The starting design was a 65-residue minibinder that laid its third strand along a strand of the target, a UspA domain protein from Haloarculaceae, and rested its helix on the neighbouring surface.

Target sequence: MYSTILLATDGSEDSRAALDHAVEVAAATGASLHVVSVVETRTAYDNAIIDPEEVKENLRADAVEAVEAAAAVAAAEDVSCETTVEEGVPPEQVLEVAERVGADLVVVGATGRSGFKRLVLGSTAEQLLESSGTAPVVVVADE

Starting design: HHGRRLRLDIEVYREGNVFILDVHLYDLSTPNGEPVLRRRLILRGSEENLPEHIEAVRIVAERLQ

Folding the sequences together gives this model.
Amino acid sequence: MYSTILLATDGSEDSRAALDHAVEVAAATGASLHVVSVVETRTAYDNAIIDPEEVKENLRADAVEAVEAAAAVAAAEDVSCETTVEEGVPPEQVLEVAERVGADLVVVGATGRSGFKRLVLGSTAEQLLESSGTAPVVVVADE
Amino acid sequence: HHGRRLRLDIEVYREGNVFILDVHLYDLSTPNGEPVLRRRLILRGSEENLPEHIEAVRIVAERLQ
């Protein structure tokens, strides 16, 4: 089954279903969990009116909180978990981390939902699903 | 188990050597018996690992029940 599962999370409410699924799969299969959050440097720059470096530091602090919260959920289920915070373009960094840790499953959340009629994907989830030659990708949404 | 009745619907689509699983997890333990969608998954992977991906989803659903 799986040996290493990579969860990409931004700590949002929309990403909680992905966290739950990743932990549940890891617990069920005995896999290790790795959690990555990516600080998107373009978002920090685009949103800064006065001080881009202060915005970036705040985004990094949020990313640290996100991966630590995910690790706490994993620990509650006795799932071995390591965390990483990266800076850059999210789908690129997620794929690079996946290769580095030898992930055999990548888990990511959708950014929206429309019930069971249609799954609304954010750009990261969409780009990960379109990538080729990589570990399997699962996009998770709750309703 | 947790005392929930769940239904797992799995649809499989093929594009060459790539498979896509579209998974709906319904909760049937509602007051009026109407299914409620609790989780949706889209998984993209290779044909050779498809049975393992399906089994993993089934095991997770069973553990949640």

All structures and changes in binding described here were predicted, and none was measured.

Binder R38, R40, I42 and R44 formed backbone hydrogen bonds with target E143, A141, V139 and V137, respectively. Between them, binder R39 made a salt bridge to target E24, and L41 sat against target H21, V138 and V140. The binder's helix covered target M1 and Y2 and the helical face from E24 to A28.

The first mutant, E52M/I59A, was predicted to enhance affinity. In the binder's helix, E52 had touched target M1, whereas methionine reached Y2 as well, plausibly a better match for those largely nonpolar side chains. A59 gave up most of its contact with target A28, and binder R63 gained a salt bridge to target E77. Neither substitution could be credited alone, and both were carried forward.

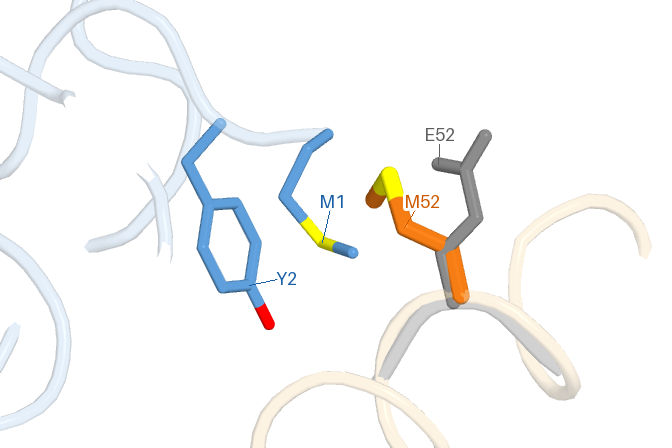
E52M beside target M1 and Y2, with the old side chain gray, the new one orange and target residues blue. In every panel, a dashed line is a polar contact in that particular model; some don't hold up in repeat predictions, and the text doesn't count them.

Following L37H/A59Y, the target was expected to be bound about as well as by the best design so far. Histidine lost the contact between strand residue L37 and target E143, while tyrosine reached from the helix to target M1. Position 59 apparently had room for a ring, but neither substitution was kept.

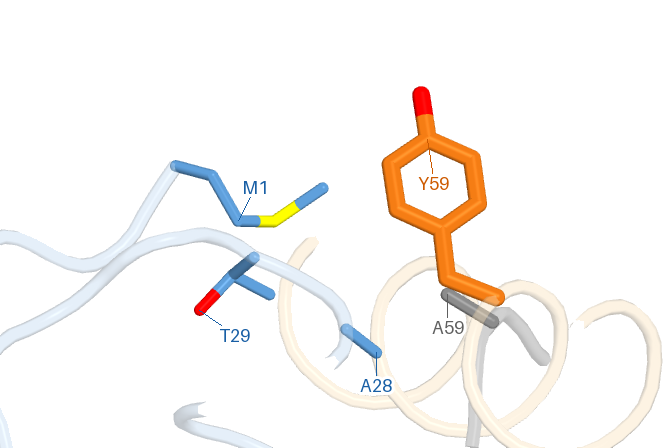
A59Y with target M1, A28 and T29.

For L37K/R38K/R39H, predicted affinity was far lower than for the best design so far. The two lysines preserved their predecessors' contacts. R39, however, had lain against target H21 and V140, hydrogen-bonded to H21 and paired with E24, and histidine lost all of this. Its shorter, mostly uncharged side chain was the likeliest cause.

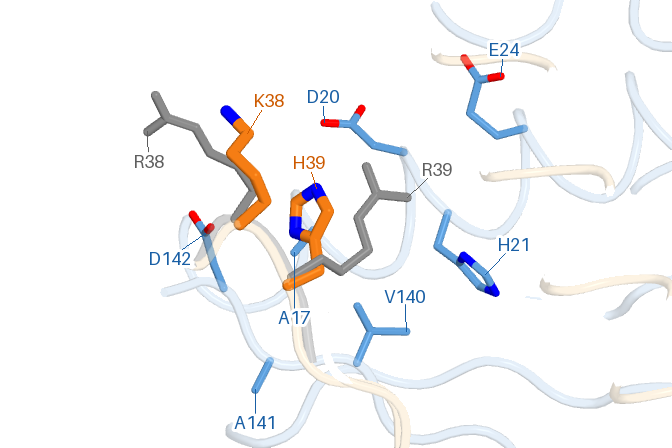
R39H and R38K with target residues including H21, E24, V140 and D142.

R40L/R44K/E55D made no real difference to modelled complex formation. Leucine kept the backbone bond to target A141 and added contacts with target R113, K117 and L119. Lysine did what R44 had done, while the shorter D55 let go of target M1. Gains and losses may have cancelled, and the mutant was set aside.

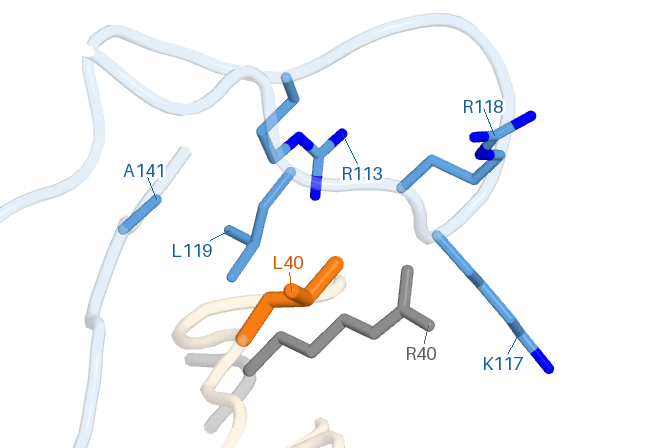
R40L among target R113, K117, L119 and A141.

There was reason to expect that L43M/R44K/H53S made binding stronger. M43 stayed against target V138, and K44 stayed against target L129 but lost its hydrogen bonds. Serine gave up the histidine's hydrogen bond to target Y2 and its contact with P136. Elsewhere, binder R40 gained a salt bridge to target E143. These contacts did not readily explain the improvement, though relief of crowding at position 53 was possible. All three substitutions were carried forward.

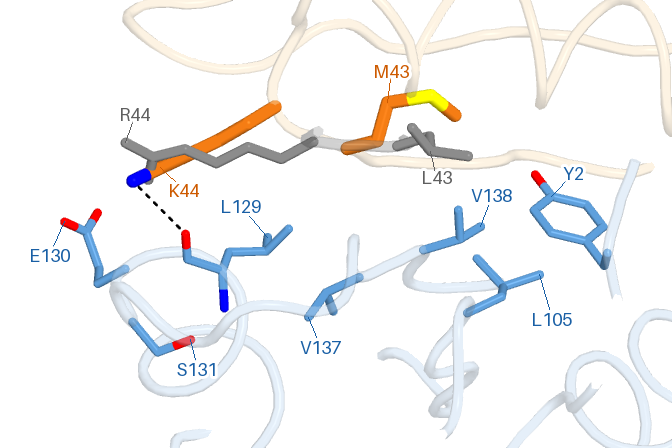
R44K and L43M with target residues including L129, V137 and V138.

I20M/R39T/M52L was predicted to reduce affinity sharply. Binder position 20, on the second strand, made no lasting contact either way. Threonine lost the salt bridge to target E24 and only grazed V140, L52 lay against target Y2, V25 and T29, and the binder shifted. Losing R39 again seemed the probable cause.

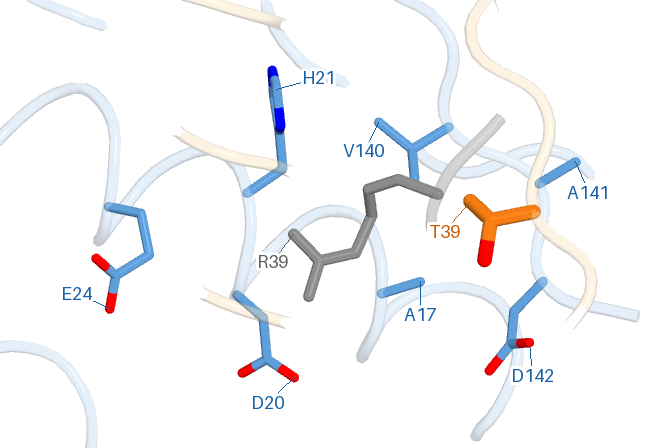
R39T with target H21, E24, V140, A141 and D142.

After V18M/L41H/S53I, the target was expected to be bound far more weakly than by the best design so far. The mutant could not be placed reliably, so its contacts were unknown. L41 had occupied a largely nonpolar site on target H21, V138 and V140, which might suit histidine poorly. Added bulk at binder positions 18 and 53, both previously in faint contact, could also have contributed.

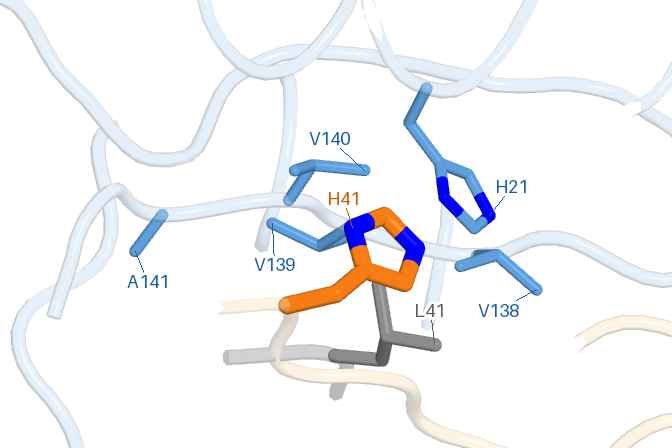
L41H, laid onto the earlier design's pose, with target H21, V138 and V140.

Mutant M52E/V60I had lower predicted affinity than the best design so far. Isoleucine met target E24 and V25 just as valine had. Glutamate still touched target M1 and Y2 and even hydrogen-bonded to the M1 backbone. The cost may have come from partly burying its charge, or from the lost salt bridge between binder R40 and target E143.

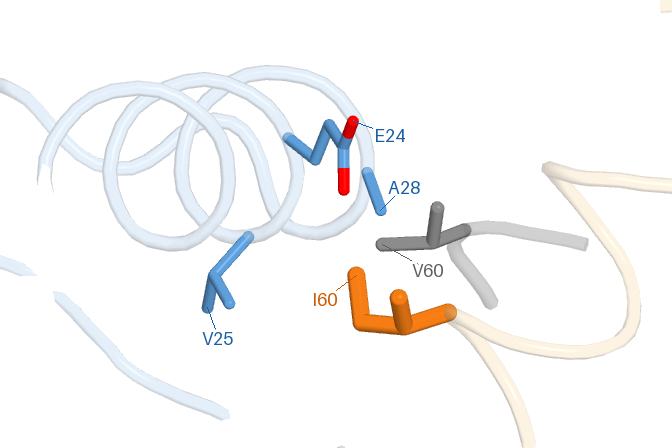
V60I with target E24, V25 and A28.

The consequence of V23R/R40I/V60M for modelled complex formation was a large loss. Binder position 23 stayed out of contact, and I40 traded the salt bridge with target E143 for contact with L119. M60 left the valine's site on target E24 and V25, and the binder moved. Methionine may have fitted that site poorly, or R23 may have disturbed the binder's own fold.

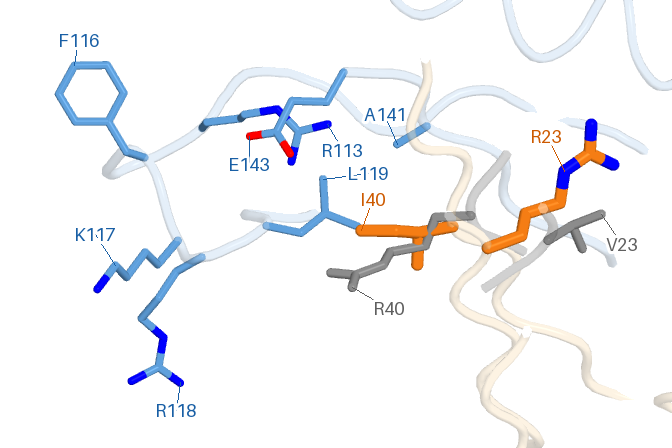
R40I and V23R with target residues including K117, L119, A141 and E143.

With R38K/M52N, there was reason to expect neither stronger nor weaker binding. Lysine loosened the contact with target E143, and asparagine kept target M1 but lost Y2. That a neutral polar residue was tolerated suggested that avoiding negative charge at binder position 52 mattered more than having methionine. Neither substitution was kept.

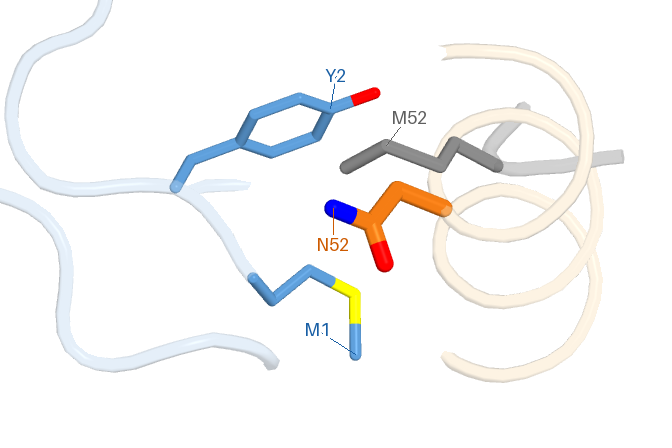
M52N beside target M1 and Y2.

Y13R/L37K was predicted to be neutral for affinity and was not retained. Position 13, on the binder's first strand, had no stable contact before or after. K37 formed a salt bridge with target E24, which leucine had only brushed. It may have added little because binder R39 already paired with that glutamate.

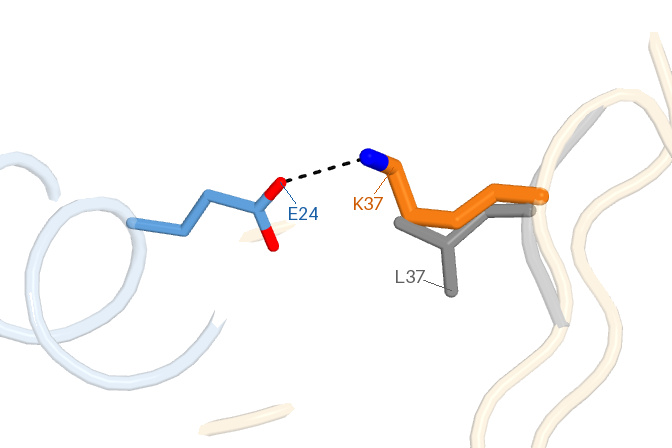
L37K with target E24.

Following R40I/A56G, the target was expected to be bound better than by the best design so far. Isoleucine gave up the salt bridge to target E143 and settled against R113, K117 and L119, keeping the backbone bond to A141. Binder H24 and Y26 also engaged target K117, while G56 lost the alanine's contact with target V25. Nonpolar contact at position 40 plausibly helped, but leucine and isoleucine had appeared there before without a net gain, so the accompanying substitutions probably mattered. Both were carried forward.

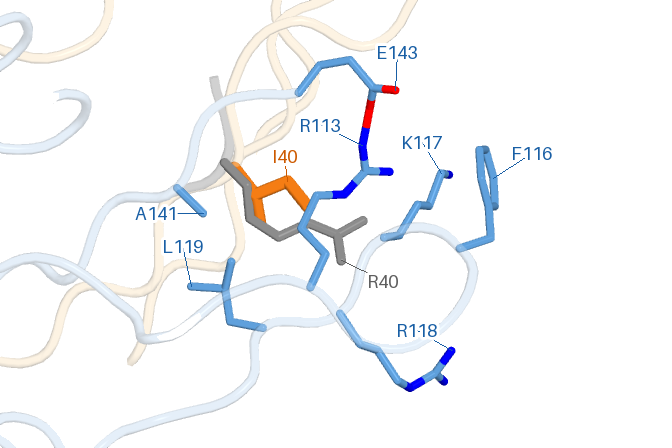
R40I among target R113, K117, L119, A141 and E143.

For V57T/A59M, computed affinity was far lower than for the best design so far. Methionine reached target M1, A28 and T29, where alanine had scarcely met A28, yet binder H24 and Y26 lost contacts with target K117. V57 had no regular target contact and threonine only skimmed target H21, so any harm from its hydroxyl may have arisen within the binder's fold.

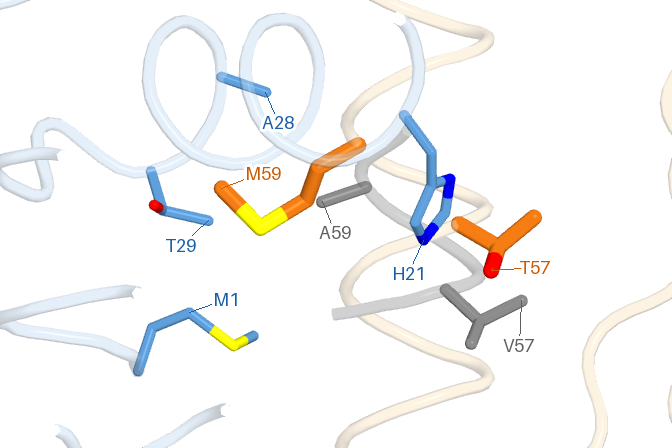
A59M and V57T with target M1, H21, A28 and T29.

L41V/I42V left predicted complex formation about the same and was not kept. V41 held target V140 but no longer reached H21 or V138. V42 retained both the contact with target L119 and the backbone bond to V139. These strand positions seemed to tolerate smaller side chains that remained nonpolar.

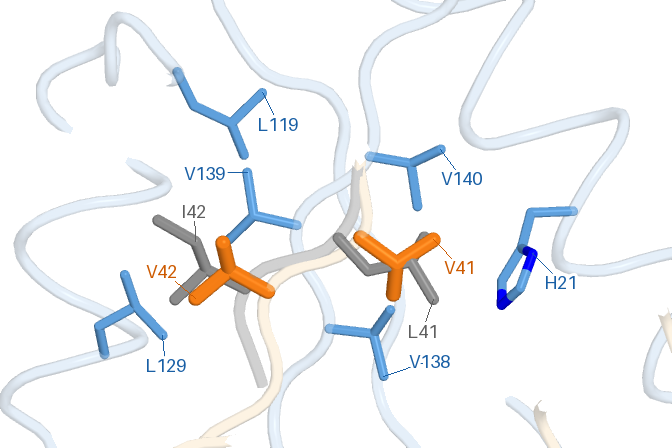
I42V and L41V with target H21, L119 and V138 to V140.

There was reason to expect that H24R/I42V/S53F made binding much weaker. R24 preserved the histidine's contacts with target K117, and V42 had already been tolerated, which cast suspicion on F53. Its ring pressed against target P136, which serine had only grazed. Binder M43 lost that same proline, and K44 lost its hydrogen bond to the backbone of target L129, suggesting that the ring crowded the end of the strand.

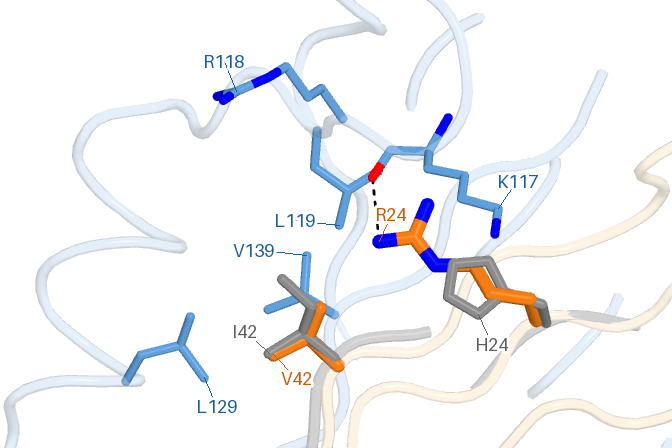
I42V and H24R with target K117, L119, L129 and V139.

H24R/A59M was computed to be affinity-neutral and was not adopted. Arginine kept the hydrogen bond to the backbone of target K117, although binder Y26 lost its own bond to that residue. Methionine again spread over target M1, A28 and T29. This pointed to V57T and S53F as the likelier causes of the earlier losses involving these substitutions.

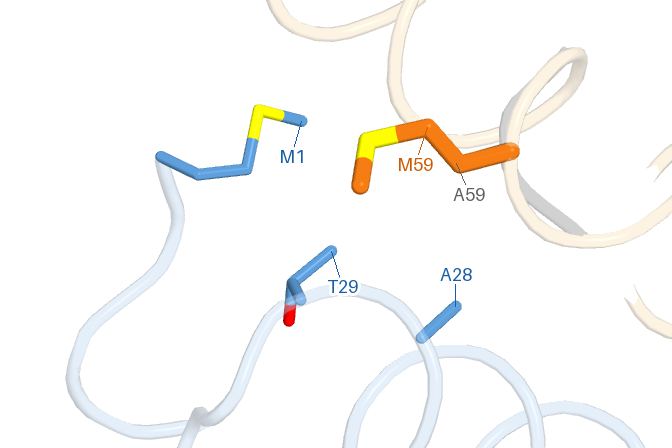
A59M with target M1, A28 and T29.

After D22R/S53F, the target was expected to be bound far less well than by the best design so far. Binder position 22 made no persistent contact with either side chain. F53 again leaned on target P136, and binder M43 and K44 lost the same contacts as before. The repetition strengthened the case against phenylalanine, although an effect of the charge reversal could not be excluded.

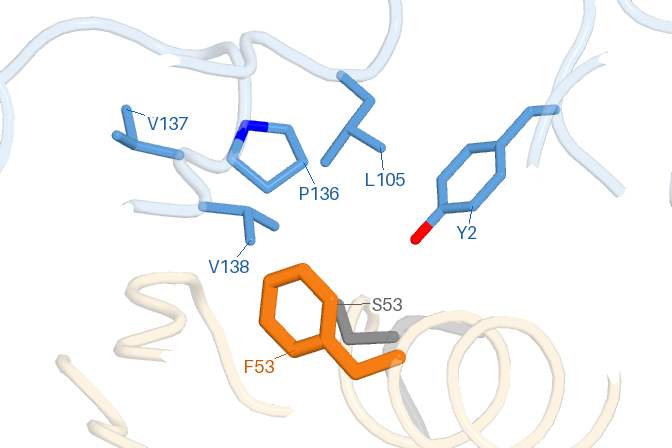
S53F with target Y2, L105 and P136 to V138.

The best design overall carried R40I/L43M/R44K/E52M/H53S/A56G/I59A. It was predicted to bind far better than the starting design, with a confidently modelled interface.

Final design: HHGRRLRLDIEVYREGNVFILDVHLYDLSTPNGEPVLRRILIMKGSEENLPMSIEGVRAVAERLQ

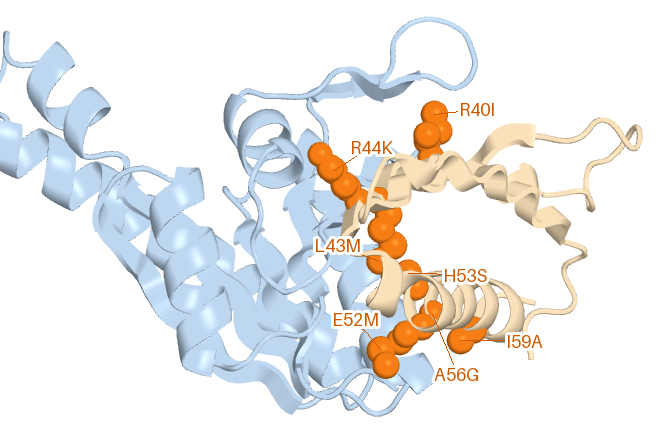
The final complex, with the target pale blue, the binder pale orange and side chains that differ from the start as orange spheres.

The predictions favored a binder strand paired with the target's backbone from V137 to E143. On that strand, they favored arginine at 39 to reach target H21 and E24, and nonpolar side chains from 40 to 43 to cover target L119, P136, V138 and V140. Binder H24 and Y26 added hydrogen bonds to target K117. In the binder's helix, they favored an uncharged residue at 52 against target M1 and Y2, small residues at 53 and perhaps 56, and valine at 57 and 60, while 59 accepted several sizes. The changes to avoid, each inferred from mutants with several substitutions, were replacing R39, putting polar residues at 41 or 57, restoring glutamate at 52, and adding bulk at 53 or 60.